# Editing a minibinder against a bacterial OsmC-like protein

A phenylalanine in a loop near the end of the target chain gave this site on a bacterial OsmC-like protein a prominent aromatic surface, close to a strand available for backbone pairing. All structures and binding effects described here were computed, and none was measured.

Target sequence: MSMSKSNIRRYEAKAQTTNTFGRVLCSCRNHHFIVDGPVQNGCPGEEVTPGEYFLAGIAACGVELLQVLAHQEETHLKSVNVDIAGEMDRSSPIHPEFTLFNSIRLKFRLEGVSIDRGQQLVESFKGR

Starting sequence of the 90-residue binder: GLKAIIERDVDGDLLYALAEKAGRPVDSPEKMFGLFSAFLFTGVTNEDLEEILKKADNAEEIKAELRKVLEAKGKSEEQIQAVTSLFNPS

Modelled complex:
Amino acid sequence: MSMSKSNIRRYEAKAQTTNTFGRVLCSCRNHHFIVDGPVQNGCPGEEVTPGEYFLAGIAACGVELLQVLAHQEETHLKSVNVDIAGEMDRSSPIHPEFTLFNSIRLKFRLEGVSIDRGQQLVESFKGR
Amino acid sequence: GLKAIIERDVDGDLLYALAEKAGRPVDSPEKMFGLFSAFLFTGVTNEDLEEILKKADNAEEIKAELRKVLEAKGKSEEQIQAVTSLFNPS
């Protein structure tokens, strides 16, 4: 019974209204950015939406982790591109009060490695 | 140059069905985000999820079957705990 909570990493974000309906000011540490609700909700839909930020976060994790793994295994990885897409079917909503993703797809495009090596990198990933 | 293309696809309906069986229905965008973020990099396939749904009837059985799948994919104990804890009753 020796473990303490000192091993916990804390990540925080804040969000607040602005003077524009559905336009949200977000912050993480000393970084600030705007998030718009989608036009379907009567929001501006001009800045990146909450769903898109979530998808972008996943894609960014994919790129970083492949680069870290390749570096650890001394594999030359020239570039990584990750495309992510989420689908929401509003005609058959999973929940009556809010829209959920019906599916999310990831597509990894790696340069500088063979298909077999690329598959090994993606399959050997143990984080997340 | 050399190129590799790898695709991953996760069926949300399967994730939501598992969560409901565990007594933790997805009733918020937060829970949806947690499920997708936890599963997208695990290599758990839609076939794996379908098999778990057939075999398991409650939270403890879901976590046990999911652990077997994650172990077979070589995931660390830390990742296994993070993923399976999503099905702990709230």

That phenylalanine, target F125, met binder F41. The binder's first strand formed backbone hydrogen bonds with target I104, L106, F108 and L110, while its second helix lay against target F54, I58, L100 and F101. Each variant was compared with the parent sequence, meaning the best design up to that point.

## R8→F

With R8→F in the binder's first strand, predicted affinity fell. The arginine had paired its backbone with target L106 and formed a salt bridge with target E123. Phenylalanine has no charge to offer that glutamate, which may explain why the variant could not be placed reliably. The edit was dropped.

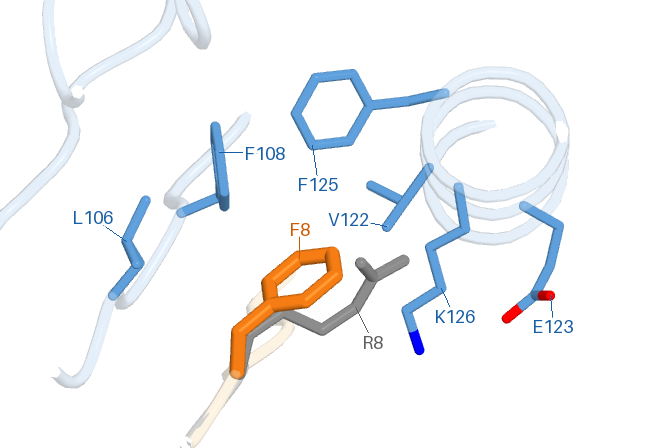
R8→F is shown with the old side chain in gray, the new one in orange, and target residues including L106, V122 and E123 in blue. The close-ups each come from a single predicted structure, whose polar contacts are dashed; the description keeps to bonds found in a majority of the models.

## M32→E

The edit M32→E, in the binder's second helix, made the modelled interaction stronger. Methionine had rested against target L100 and F101. Glutamate kept the L100 contact, reached target F54 and hydrogen-bonded to the F101 backbone. Neighbouring binder F33 gained contacts with target G57 and I58, although others were lost, including that of binder L40 with I58. The new hydrogen bond plausibly helped seat the helix, and this variant became the parent sequence.

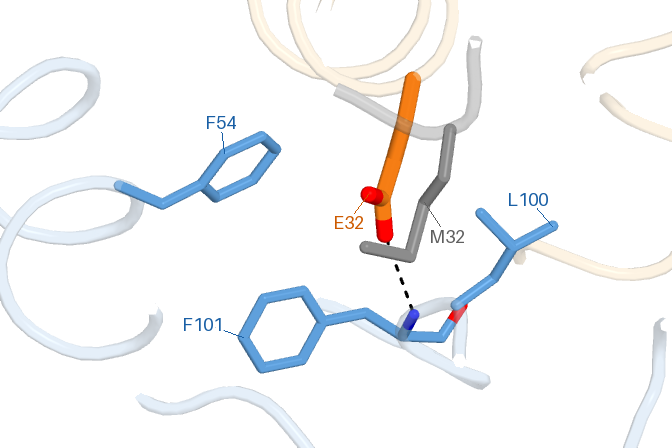
M32→E is shown with target F54, L100 and F101.

## I6→H

Predicted affinity dropped sharply with I6→H in the binder's first strand. Isoleucine had paired its backbone with target F108 and fitted its side chain among target I115, G118, Q119 and V122. No dependable binding arrangement emerged with histidine, whose flat, polar ring probably suited this largely nonpolar patch poorly. Isoleucine stayed.

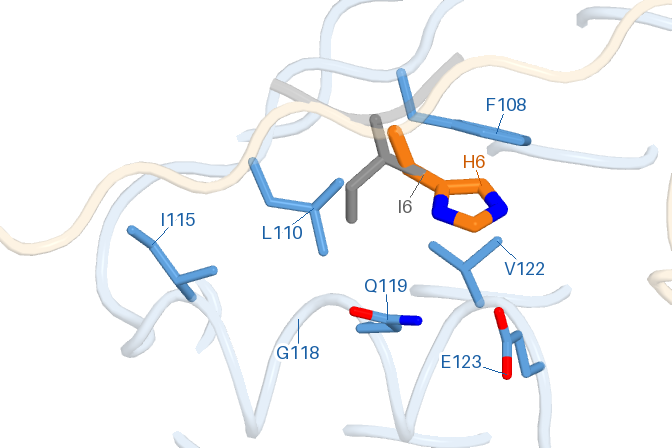
I6→H is shown among target residues including F108, I115, Q119 and V122.

## V10→L

Further along the same strand, V10→L left the binder far less likely to bind, by the model. Valine had made a backbone hydrogen bond with target I104, which leucine could in principle also make, so that contact does not explain the variant's uncertain placement. Valine's branching near the backbone favors strands and may have mattered here. The edit was discarded.

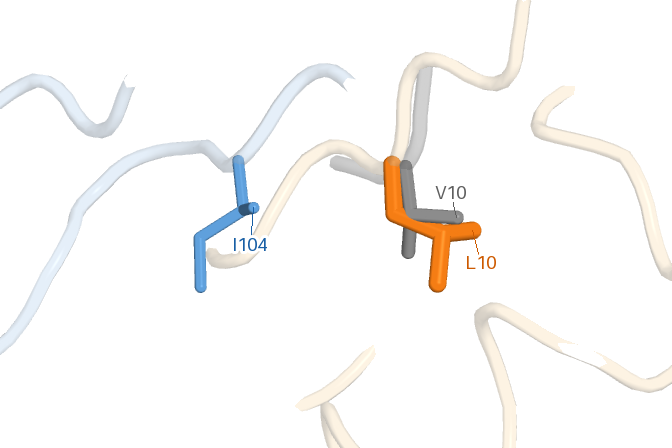
V10→L is shown beside target I104.

## D27→Q

In a binder loop, D27→Q was predicted to diminish binding. Aspartate had only grazed target F98, and glutamine made fuller contact with it. Elsewhere, however, binder I6 lost target I115, binder R8 lost target V122, and binder F41 lost its backbone hydrogen bond with target F125. These losses may have outweighed the gain, and aspartate was retained.

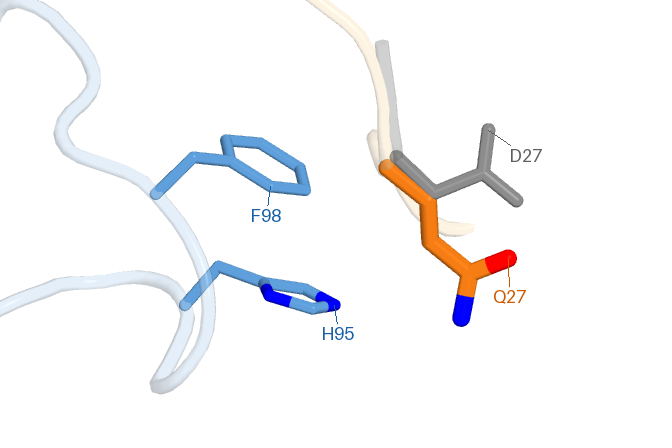
D27→Q is shown with target H95 and F98.

## A38→S

The modelled interaction became much weaker with A38→S in the binder's second helix. Alanine's methyl group had lain against target F125, whereas the serine variant had no trustworthy position on the target. Burying a hydroxyl without a hydrogen-bond partner is costly, and serine also favors helices less than alanine does. Either effect could have contributed, and the edit was rejected.

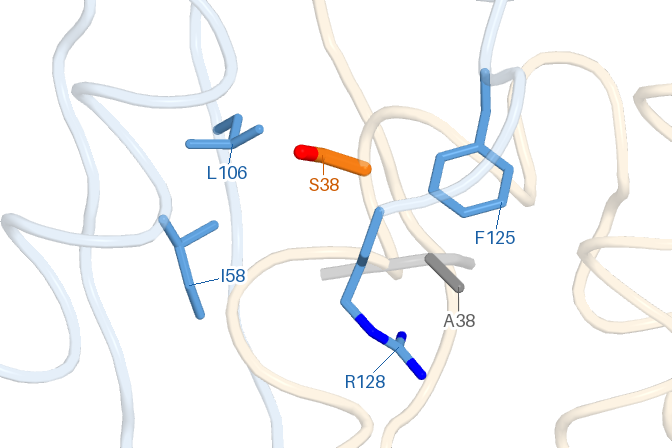
The A38→S variant is laid onto the earlier design's pose, with target I58, L106, F125 and R128.

## A82→D

After A82→D in the binder's fifth helix, predicted affinity was essentially unchanged. Alanine had touched target F125 and K126, while aspartate only brushed target G127. Other contacts shifted too, with binder I6 gaining target F108 and losing target I115. The interface apparently absorbed the rearrangement, but the parent sequence kept alanine.

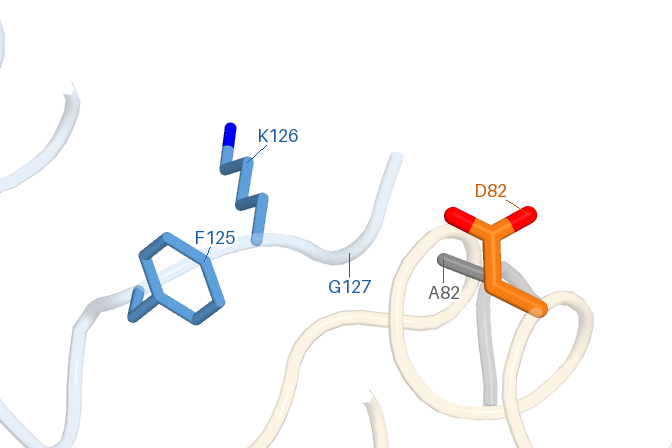
A82→D is shown with target F125, K126 and G127.

## R8→K

Predicted affinity rose with R8→K in the binder's first strand. Lysine preserved arginine's backbone pairing with target L106, its contacts with target V122 and E123, and its salt bridge to E123. The only contact change was that binder I6 lost target I115, which does not explain the gain. The slimmer side chain may have delivered the same charge more comfortably. The edit was carried forward alongside M32→E.

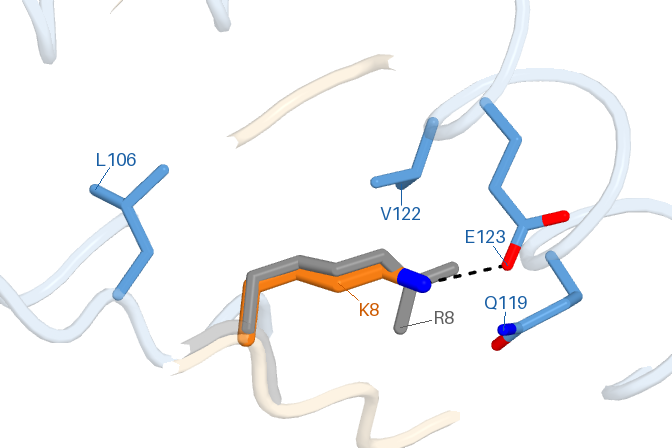
R8→K is shown with target L106, Q119, V122 and E123.

## D27→Q with binder K8

Applied to the new parent sequence, D27→Q gave a lower predicted affinity. Aspartate had lain at the fringe of target H95 and F98. Glutamine settled against H95, and binder D13 gained a hydrogen bond to target N102. These added contacts leave the decline unexplained, and the edit was not kept.

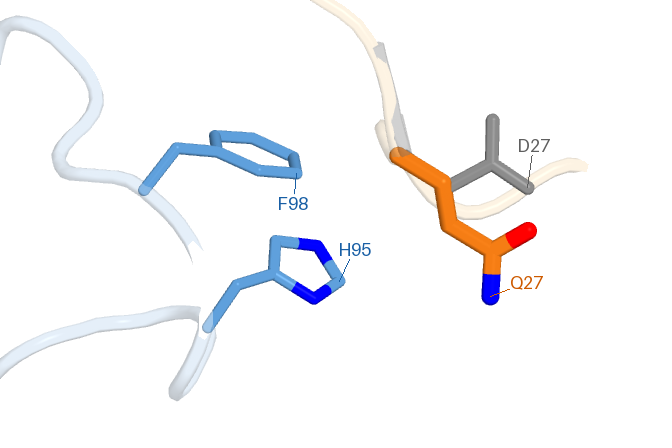
D27→Q is shown near target H95 and F98.

## E78→V

The variant carrying E78→V in the binder's fifth helix was less likely to bind, by the model. Both side chains made only glancing contact with target K126. Valine may have forfeited a longer-range attraction to that lysine, or suited the helix less well. Glutamate remained.

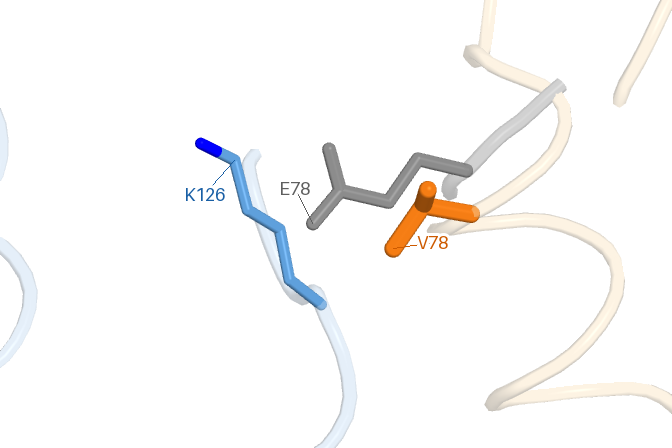
E78→V is shown beside target K126.

## K3→Y

At the start of the binder's first strand, K3→Y was predicted to diminish binding greatly. Lysine and tyrosine alike only skimmed target L110, E111 and V113. Farther away, binder K75 lost its salt bridge with target E123 and binder A82 lost target K126, although binder D13 gained a hydrogen bond to target N102. Local contacts did not account for so large an effect, but the distant losses suggested a shift in the binder's seating. Lysine was kept.

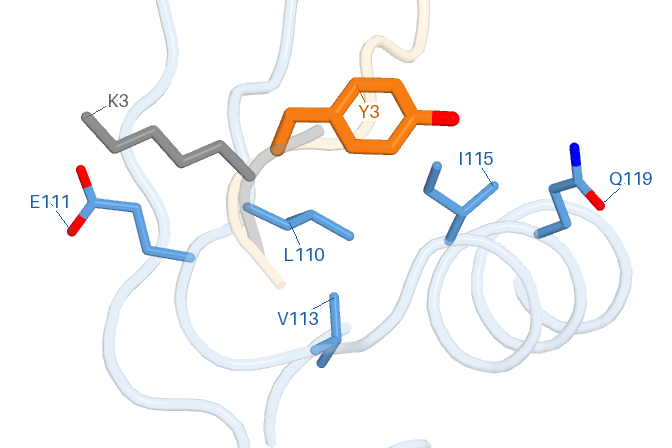
K3→Y is shown with target residues including L110, E111 and V113.

## D9→N

Predicted affinity fell steeply with D9→N in the binder's first strand. Aspartate had lain against target R105, and in the starting design had formed a salt bridge with it. Asparagine is similar in size but neutral, so the lack of a convincing complex suggested that negative charge mattered beside this arginine. The edit was set aside.

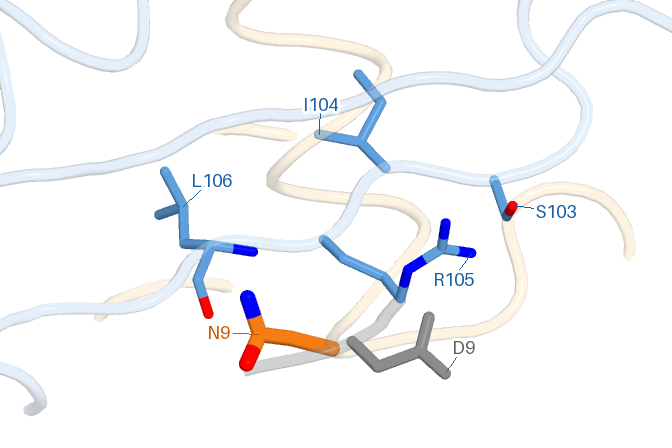
The D9→N variant is laid onto the earlier design's pose, with target S103, I104, R105 and L106.

## K8→S

The binder strand edit K8→S made the modelled interaction far weaker. Lysine had stretched past target V122 to form its salt bridge with target E123. Serine is short and uncharged, and its variant could not be positioned with confidence. Taken with the phenylalanine and arginine results, this pointed to a preference for a long, positive side chain. Lysine stayed in place.

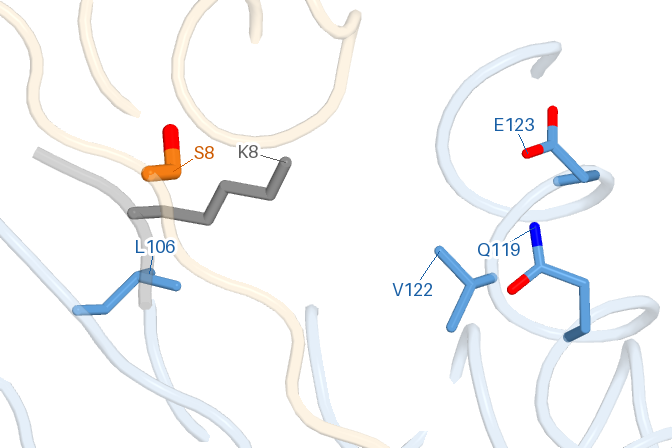
K8→S is shown with target L106, Q119, V122 and E123.

## S37→E

In the binder's second helix, S37→E was predicted to boost binding. Serine had scarcely reached target F125, whereas glutamate lay against target C61, F125 and R128. Binder F33 also gained contact with C61, and binder Q79 hydrogen-bonded to the F125 backbone. The longer side chain probably filled unused space, and its charge may have suited R128, although no salt bridge appeared. The edit joined M32→E and R8→K in the parent sequence.

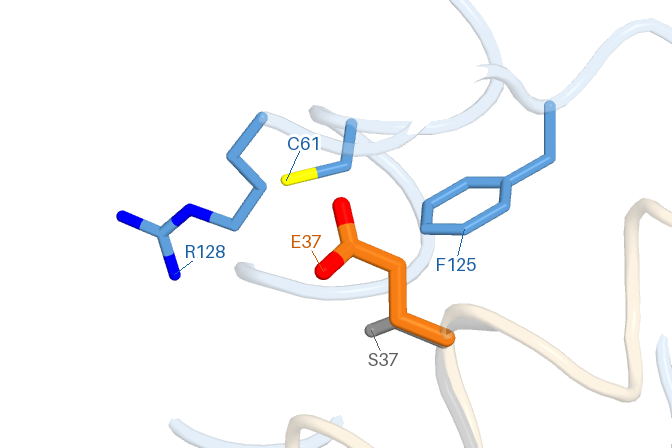
S37→E is shown with target C61, F125 and R128.

## D27→Q with binder K8 and E37

When D27→Q was made in this parent sequence, the modelled interaction weakened. Glutamine replaced aspartate's marginal contacts with target H95 and F98 with a closer one to F98. The edit had now fared worse in every background tried, perhaps because aspartate helped shape the binder loop leading into the second helix. Aspartate was again retained.

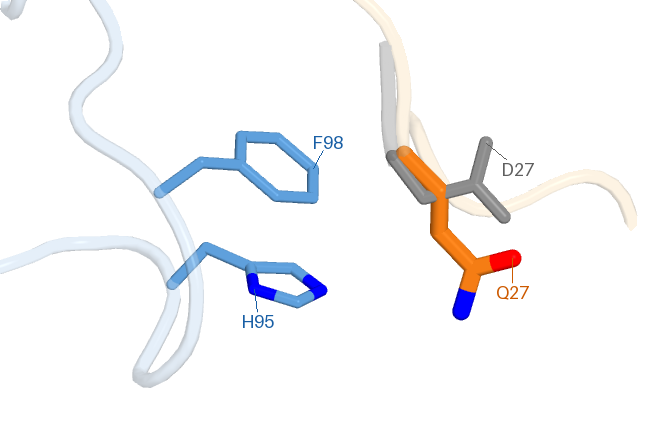
D27→Q is shown alongside target H95 and F98.

## V26→I

Predicted affinity was lower with V26→I in the same binder loop. Both side chains rested on target L100, but binder Y16 lost its packing against target F101. The extra carbon may have crowded this cluster and displaced the tyrosine. The edit was not adopted.

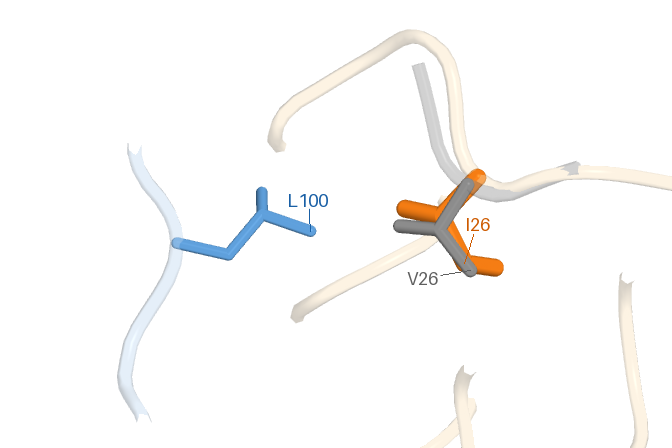
V26→I is shown beside target L100.

## The final design and the target's preferences

The best design combined R8→K, M32→E and S37→E. Its predicted affinity was far higher than that of the starting design, and its interface was modelled with confidence.

Final sequence: GLKAIIEKDVDGDLLYALAEKAGRPVDSPEKEFGLFEAFLFTGVTNEDLEEILKKADNAEEIKAELRKVLEAKGKSEEQIQAVTSLFNPS

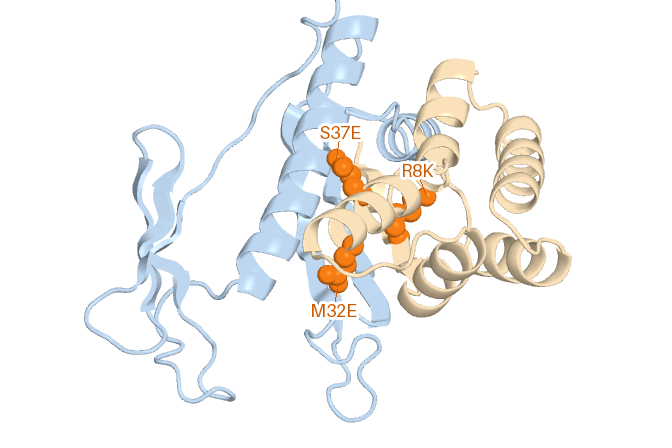
The whole final complex is shown with the target in pale blue, the binder in pale orange, and the side chains changed by R8→K, M32→E and S37→E as orange spheres.

The predictions favored a binder strand paired along target I104 to L110, with branched, nonpolar isoleucine at binder position 6 and valine at 10. They also favored complementary charges on that strand, with binder K8 facing target E123 and binder D9 beside target R105.

In and just after the binder's second helix, F33, F36, L40 and F41 covered the target's hydrophobic surface, although no edit tested them. Around them, the model preferred glutamate at binder position 32 to reach the target F101 backbone, glutamate at 37 to meet target C61, F125 and R128, and small, nonpolar alanine at 38 against F125.

The predictions argued against removing the binder's charges at positions 3, 8, 9, 27 and 78, placing polar side chains at 6 and 38, or enlarging the valines at 10 and 26.